Antibody Fv variants against an HTH arsR-type domain-containing protein

Target, a bacterial HTH arsR-type domain-containing protein: MQTPSTVSNLIAAGFHALSDPLRINILELLRQQELCVCDLCDALSVSQSKLSFHLKTLKDARLVNSRQEGRWIYYGLNIPQFSVLEQYLADYRQHSLISPVRSCCD

Starting Fv, numbered sequentially along each chain: VH: EVQLVQSGAEVKKPGASVKVSCKASGYTLTRHIMHWVRQAPGQGLEWIGGIGHGNFQTKYRRKFQGRVTMTADTSTSTVYMELSSLRSEDTAVYYCTRFQIRGLRDNGDYWGQGTLVTVSS VL: DVQVTQSPSSLSASVGDRVTITCRSSQSVQLIPNLDALSWYLHKPGKAPQLLIYGASNRASGVPDRFSGSGSGTDFTLTISSLQPEDFATYYCLQNKDPPWTFGQGTKVEIK

The predicted pose of the binder on its target:
């Protein structure tokens, strides 16, 4: 079980990873199927070194997983982590619906 | 050269099952998704589902969920589609296919020759 | 699910005619900027479908340059600039952004 600070760090890493247009484009491409680094470079017209940095950011946030097949490394979406981020936001909305209206600053 | 060769035509009765094979040569099954598409007489093309990647995950169109099973055998480089509880509406030509998707290095659009499945009493 | 609607459902044309077929999706099929997950296929009875266009505008290998695709988002067009005898067939568009991948209902191009 993760500590509270570890959970907060992972949530923050998730939203940080999602805040970059290139990383969003990577995730969108992975909706169709798993892709190797070379496939992503070709589709996005970016260098492998630039892409590697962004893939590491996504992987550290657990939004993607990698697997090796021969000399190829494939990346795919880690759907459970997307559910974690979704539920985090939904908890805020549901909590607001449960709480009664209160006078603030009165 | 990539080739997809399917098993031969089948005639089945309602309620039976059919298992169509698709032997792939010239590429590695774990690098691509194999899709299945059918065309019933007088109808358009209909996507059934796909199987692929290293773990052979499957996705099926909702109307086939529960009746279709796709499997793969890497030792023979063969993908199978099994459709159960057959109805007359399942009479169609069934195709295996690997679609071309922009961004794939080992790319190309390949279709099997088609397998006619006839469901009649 | 993404619905894909083609227009027209059939047309009659002569060799040499310019033919235009449209495809409209119920929601955007854009995957990333400059990449729409929309393909066009040619299908003749007794043969497997043949890819003409992928990614909205990219001709597949071996496809003559009289075939072109255009459009983005939800509205797409296949154009045959000068119809040839071998082009009489049924044409389908396919969205392959999100499962279930969906084909249009088809457009039959017949000789006049």
């Amino acid at each position: 079980m993760q500590t509270p600070s570890t959970v907060s760090n992972l949530i923050a890493a998730g939203f940080h990873a999602l805040s970059d247009p290139l990383r969003i484009n990577i995730l969108e491409l992975l909706r169709q199927q798993e892709l190797c680094v070379c496939d992503l470079c070709d589709a996005l017209s970016v260098s492998q070194s630039k892409l590697s940095f962004h893939l590491k950011t996504l992987k550290d946030a657990r939004l993607v997983n990698s697997r090796q097949e021969g000399r190829w490394i494939y990346y795919g979406l880690n759907i459970p982590q997307f559910s974690v981020l979704e539920q985090y936001l939904a908890d805020y909305r549901q909590h607001s619906l449960i709480s009664p209206v209160r006078s603030c600053c009165d | 050269e990539v080739q997809l060769v399917q098993s031969g035509a089948e005639v089945k009765k309602p309620g039976a099952s059919v298992k169509v094979s698709c032997k792939a040569s010239g590429y590695t099954l774990t690098r691509h998704i194999m899709h299945w598409v059918r065309q019933a007489p007088g109808q358009g093309l209909e996507w059934i589902g796909g199987i692929g990647h290293g773990n052979f995950q499957t996705k099926y169109r909702r109307k086939f969920q529960g009746r279709v099973t796709m499997t793969a055998d890497t030792s023979t480089s063969t993908v199978y589609m099994e459709l159960s509880s057959l109805r007359s509406e399942d009479t169609a030509v069934y195709y295996c296919t690997r679609f071309q998707i922009r961004g794939l290095r080992d790319n190309g659009d390949y279709w099997g020759q088609g397998t006619l499945v006839t469901v009649s009493s | 699910d993404v619905q894909v609607t083609q227009s027209p459902s059939s047309l009659s044309a002569s060799v040499g005619d310019r033919v235009t077929i449209t495809c409209r999706s119920s929601q955007s099929v854009q995957l990333i900027p400059n990449l729409d997950a929309l393909s066009w296929y040619l299908h003749k009875p007794g043969k497997a479908p043949q890819l003409l266009i992928y990614g909205a505008s990219n001709r597949a290998s071996g496809v003559p340059d009289r075939f072109s695709g255009s459009g983005s988002g939800t509205d797409f067009t296949l154009t045959i600039s000068s119809l040839q005898p071998e082009d009489f067939a049924t044409y389908y568009c396919l969205q392959n952004k999100d499962p279930p991948w969906t084909f249009g209902q088809g457009t039959k191009v017949e000789i006049k």

Every structure and binding effect described here was computed rather than measured.

1. The first variant combined heavy-chain L104S with light-chain W101F. The leucine, in CDR-H3, had rested against target Q33 and L35, while the CDR-L3 tryptophan grazed target Q32. Swapped into the starting design, the pair left predicted binding about the same and was not kept. The serine only brushed target D39, and the phenylalanine stayed marginal at Q32, suggesting that the leucine's packing was dispensable.

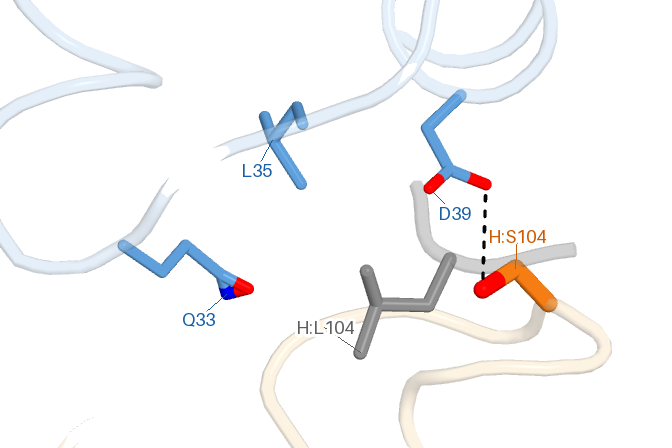
Heavy-chain L104S, with the old side chain gray, the new one orange, and target Q33, L35 and D39 blue. In every panel, a dashed line is a polar contact in that particular model; the text goes by what most predictions agree on, which may be fewer bonds.

2. Heavy-chain N55H/R102I accompanied light-chain W101F. Neither heavy-chain residue had held a steady contact, and the tryptophan had grazed target Q32. Upon substitution, the complex was predicted to form more readily, making this the best design so far. In a shifted pose, the isoleucine lay against target L35, the phenylalanine against Q32, and the histidine just reached P80. Heavy-chain R31 gained a backbone-to-backbone hydrogen bond with target E34. Offering a hydrophobic partner to the target's leucine plausibly helped, although no substitution was isolated.

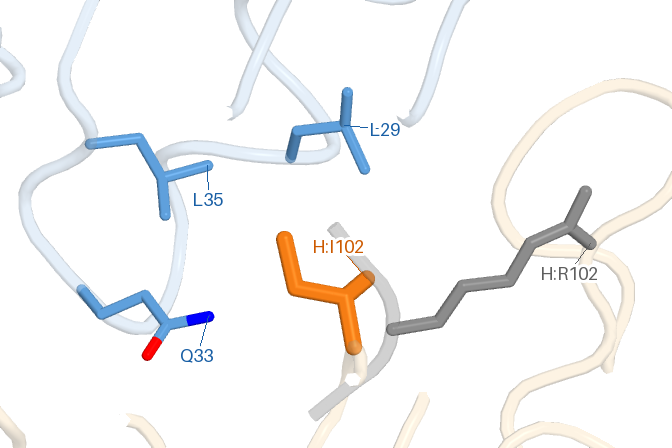
Heavy-chain R102I with target L29, Q33 and L35.

3. Heavy-chain L104H and light-chain F101L replaced a leucine now lying against target D39 and D42 and the ring against target Q32. So modified, the Fv was expected to bind about as before, and neither change was retained. The histidine hydrogen-bonded to target D39, but the ring's contact vanished, as did a salt bridge from heavy-chain R105 to target D42. Gains and losses may have cancelled.

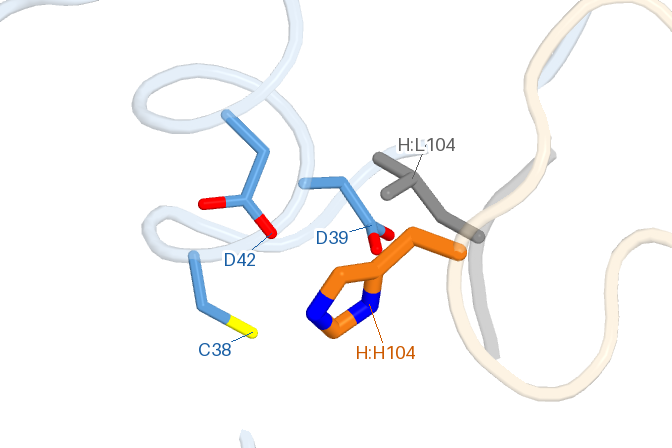
Heavy-chain L104H with target C38, D39 and D42.

4. Heavy-chain Q57S/N107G shortened a glutamine that skimmed target I79 and an asparagine in slight contact with target Q33, L35 and D39. When the pair was modeled, the complex was essentially unaffected, and the best design so far stood. Neither new residue held a steady contact, which suggested that the original light contacts contributed little.

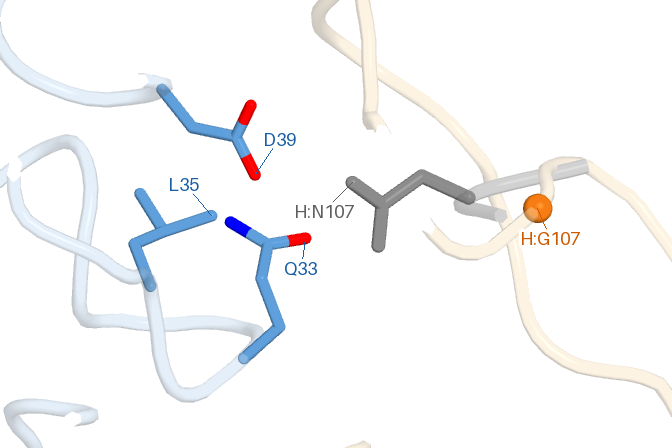
Heavy-chain N107G with target Q33, L35 and D39.

5. Light-chain P33M/L35F altered CDR-L1 residues that only brushed target N25 and L29, respectively. Swapped into the best design so far, they greatly impaired predicted binding and were dropped. The methionine still grazed N25, the phenylalanine made no lasting contact, and light-chain N96 lost its backbone hydrogen bond to target Q32. Proline restricts the backbone, so the old residues may have shaped the loop more than they engaged the target.

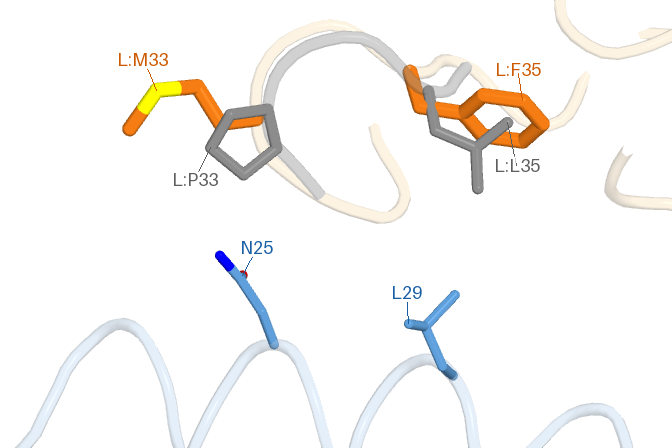
Light-chain P33M/L35F with target N25 and L29.

6. This variant carried heavy-chain H32Y/I33G/L104S. The histidine had hydrogen-bonded to target Q33, the isoleucine had met Q32 through packing and a backbone hydrogen bond, and the leucine had touched D39 and D42. Upon substitution, the complex was predicted to form about as readily, and nothing was carried forward. The tyrosine touched Q33 without the bond, the glycine scarcely reached Q32, and the serine bonded to D39. New hydrogen bonds from heavy-chain H53 and H55 to the target backbone may have offset the CDR-H1 losses.

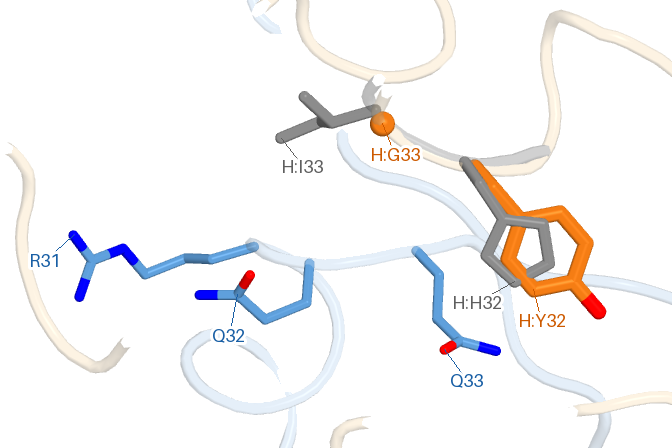
Heavy-chain H32Y/I33G with target R31, Q32 and Q33.

7. Heavy-chain L104I and light-chain P33F replaced the leucine against target D39 and D42 and the proline grazing target N25. Thus altered, the Fv was predicted to bind less readily, and the variant was set aside. The isoleucine kept only D39, and the phenylalanine found no steady partner. The pose shifted, breaking CDR-H1 hydrogen bonds to target E34 and E69, a possible cause of the decline.

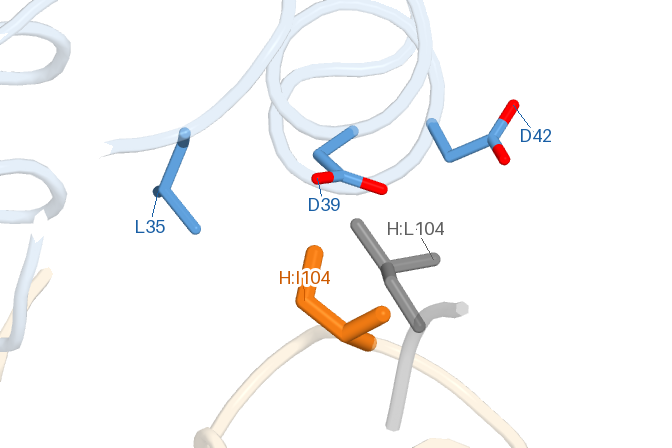
Heavy-chain L104I with target L35, D39 and D42.

8. Heavy-chain L104S was paired with light-chain A37L. The old leucine had lain against target D39 and D42, whereas the alanine had no stable contact. When the pair was modeled, the complex was stabilized, and this became the best design so far. The serine hydrogen-bonded to target D39, the new leucine grazed Q32, and light-chain L31 gained packing against target L29. Heavy-chain R105 traded its salt bridges to target D39 and D42 for contact with W72. A hydroxyl suits a carboxylate, but variants 1 and 6 had included L104S without net benefit, so the gain may have depended on the light-chain change.

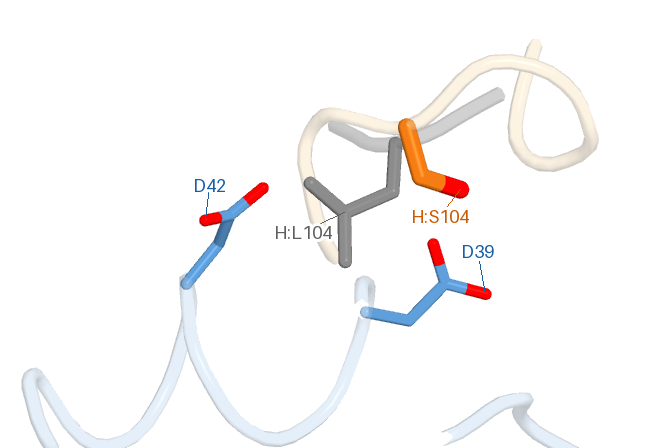
Heavy-chain L104S with target D39 and D42.

9. Heavy-chain D106S and light-chain P33A removed an aspartate hydrogen-bonded to target Y74 and the proline near target N25. Introduced into the best design so far, they impaired predicted binding and were not kept. The serine bonded to target D39 instead, the alanine held no contact, and heavy-chain R31 lost its salt bridge to target E69. That loss or a looser CDR-L1 could have been responsible.

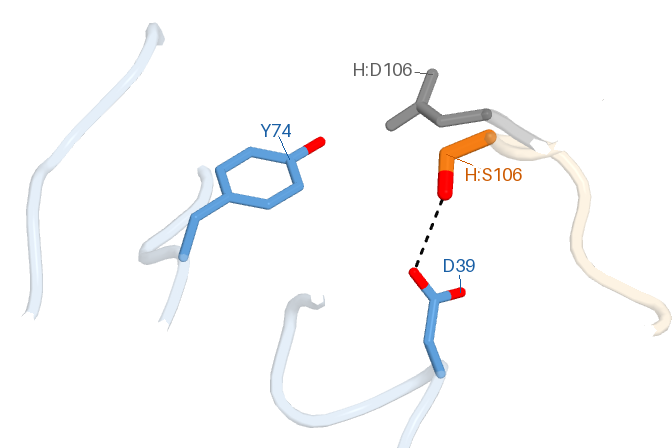
Heavy-chain D106S with target D39 and Y74.

10. Heavy-chain S104N and light-chain K97L exchanged the serine bonded to target D39 and a lysine that skimmed target Q32. Upon these changes, the complex was predicted to form far less readily, and both were discarded. The asparagine merely brushed D39, while the leucine remained marginal at Q32. CDR-H1 also lost hydrogen bonds to target E34 and E69 and packing against Q32, suggesting a disturbance well beyond the substituted sites.

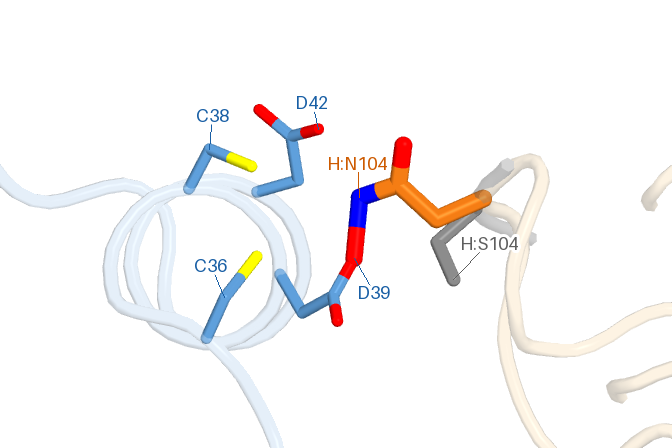
Heavy-chain S104N with target C36, C38, D39 and D42.

11. Heavy-chain R31Y/R105G came with light-chain I32V. Heavy-chain R31 had formed a salt bridge with target E69 and hydrogen bonds with Y74 and the E34 backbone. The other arginine had touched target W72, and the isoleucine N25, E28 and L29. Bearing these substitutions, the Fv was expected to bind far less readily, and none was retained. The tyrosine kept the backbone bond but lost the side-chain bonds, the glycine grazed target D39, and the valine exchanged E28 for L44. Losing the charge pair probably contributed, despite relief from the like charge of target R67.

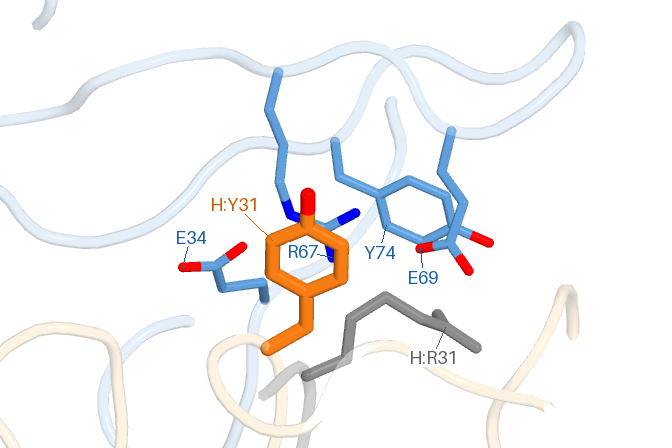
Heavy-chain R31Y with target E34, R67, E69 and Y74.

12. Heavy-chain I102T joined light-chain L31Y/I32Y. The heavy-chain isoleucine had contacted target L35 and D39, and the light-chain pair had covered the helix bearing target N25, E28 and L29. When the variant was modeled, the complex was severely destabilized, and the changes were abandoned. No reliable pose emerged from which to read contacts. The tyrosines may have been too bulky for the helix face, or threonine too polar beside target L35.

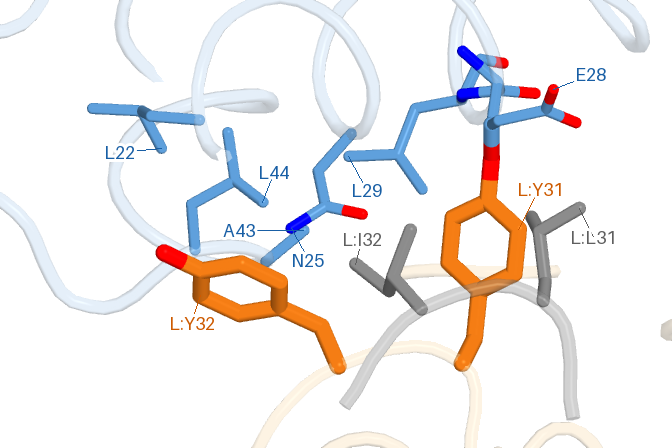
Light-chain L31Y/I32Y with target L22, N25, E28, L29, A43 and L44.

13. Heavy-chain I33Y and light-chain I32T replaced isoleucines, the former against target Q32 and the latter against target N25, E28 and L29. Swapped into the best design so far, they sharply impaired predicted binding and were dropped. The tyrosine met target R31, the threonine touched only L44, and light-chain N96 lost its bond to target Q32. A weakened hydrophobic hold on the helix was a likely contributor.

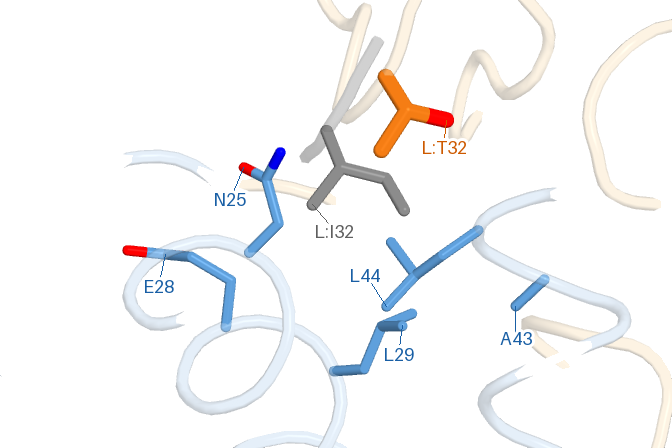
Light-chain I32T with target N25, E28, L29, A43 and L44.

14. Heavy-chain N107H and light-chain P33H changed the asparagine that skimmed target Q33 and L35 and the proline that skimmed N25. Upon substitution, the complex was predicted to form less readily, and the best design so far stood. The heavy-chain histidine hydrogen-bonded to target Q33 and D39 and lay against L35, while the light-chain histidine held no contact and heavy-chain R105 left target W72. The richer contacts did not explain the decline, which may have reflected loss of the proline.

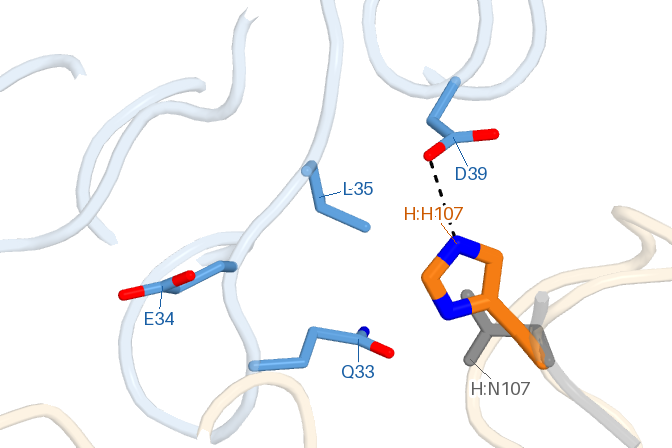
Heavy-chain N107H with target Q33, E34, L35 and D39.

15. Heavy-chain Q57P/D106A removed the glutamine grazing target I79 and the aspartate bonded to target Y74. So modified, the Fv was predicted to bind more readily and became the best design so far. Neither new residue steadily touched the target, but heavy-chain H55 bonded to the backbone of target L77, and heavy-chain F56 settled against target R31 and Q32. Proline may have organized CDR-H2, or removing a negative charge may have suited this acidic region. The aspartate's bond appeared dispensable, casting suspicion on light-chain P33A in variant 9.

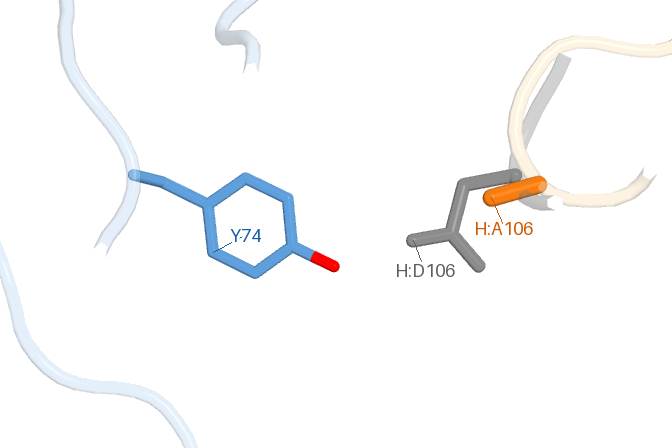
Heavy-chain D106A with target Y74.

16. Heavy-chain T30N/I102L accompanied light-chain L31I. The threonine had brushed target E34 and R67, the isoleucine had met L35 and D39, and the leucine E28 and L29. When these were modeled, the complex was strongly destabilized, and none was kept. The asparagine lost contact, heavy-chain L102 lay against target L29 and L35, and light-chain I31 retained only target E28. Heavy-chain R31 also lost its hold on target E34. With hydrophobicity nearly unchanged, side-chain branching may have mattered.

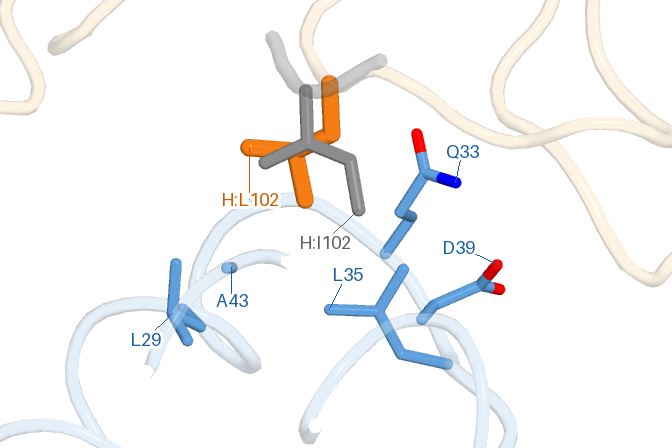
Heavy-chain I102L with target L29, Q33, L35, D39 and A43.

17. Heavy-chain I33L/N107T was combined with light-chain P33Y. The isoleucine had rested on target Q32, the asparagine by now hydrogen-bonded to D39, and the proline grazed N25. Placed in the best design so far, the substitutions greatly impaired predicted binding and were not adopted. The Fv could not be positioned with confidence, so contacts offered no explanation, although the result matched the direction of every other replacement of this proline.

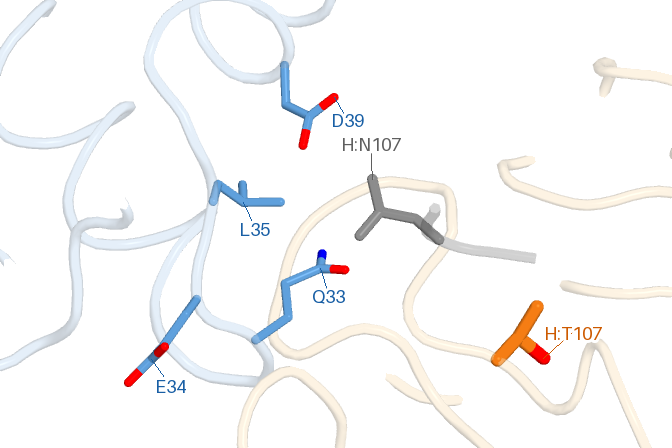
Heavy-chain N107T, laid onto the earlier design's pose, with target Q33, E34, L35 and D39.

The best design overall was variant 15, predicted to bind far better than the start, with a confidently modeled interface. It carried heavy-chain N55H/Q57P/R102I/L104S/D106A and light-chain A37L/W101F.

Final sequence: VH: EVQLVQSGAEVKKPGASVKVSCKASGYTLTRHIMHWVRQAPGQGLEWIGGIGHGHFPTKYRRKFQGRVTMTADTSTSTVYMELSSLRSEDTAVYYCTRFQIIGSRANGDYWGQGTLVTVSS VL: DVQVTQSPSSLSASVGDRVTITCRSSQSVQLIPNLDLLSWYLHKPGKAPQLLIYGASNRASGVPDRFSGSGSGTDFTLTISSLQPEDFATYYCLQNKDPPFTFGQGTKVEIK

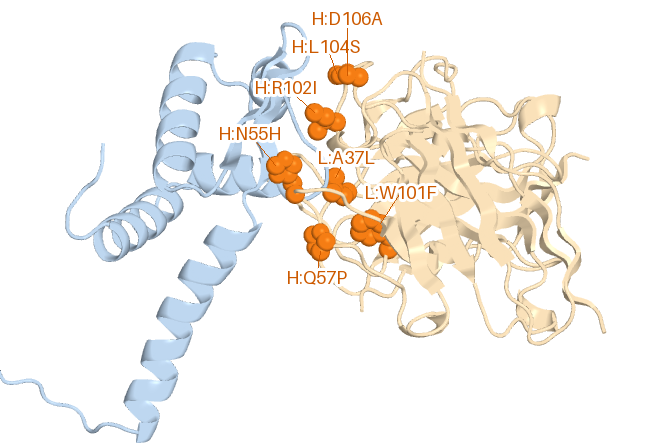
The final complex, with the target pale blue, the binder pale orange, and side chains differing from the start as orange spheres.

The predictions favored a binder that surrounded the target's Q32 to L35 loop, using isoleucines at heavy-chain 33, 101 and 102, phenylalanine at heavy-chain 56, and backbone hydrogen bonds from heavy-chain R31 and light-chain N96. They favored polar partners for the target's acidic residues: heavy-chain T28 and R31 for E69, heavy-chain H55 for E34, and heavy-chain S104 and N107 for D39. The target helix from N25 to L29 was best served by aliphatic light-chain L31 and I32, followed by proline at 33. Heavy-chain P57 and A106 were favored together without steady contacts of their own.

The predictions disfavored every variant that replaced light-chain P33, put aromatic, polar or differently shaped residues at light-chain 31 or 32, or gave up heavy-chain R31 or I102. Because these substitutions always came with others, their individual costs remained inferences. Added hydrogen bonds did not by themselves ensure better predicted binding.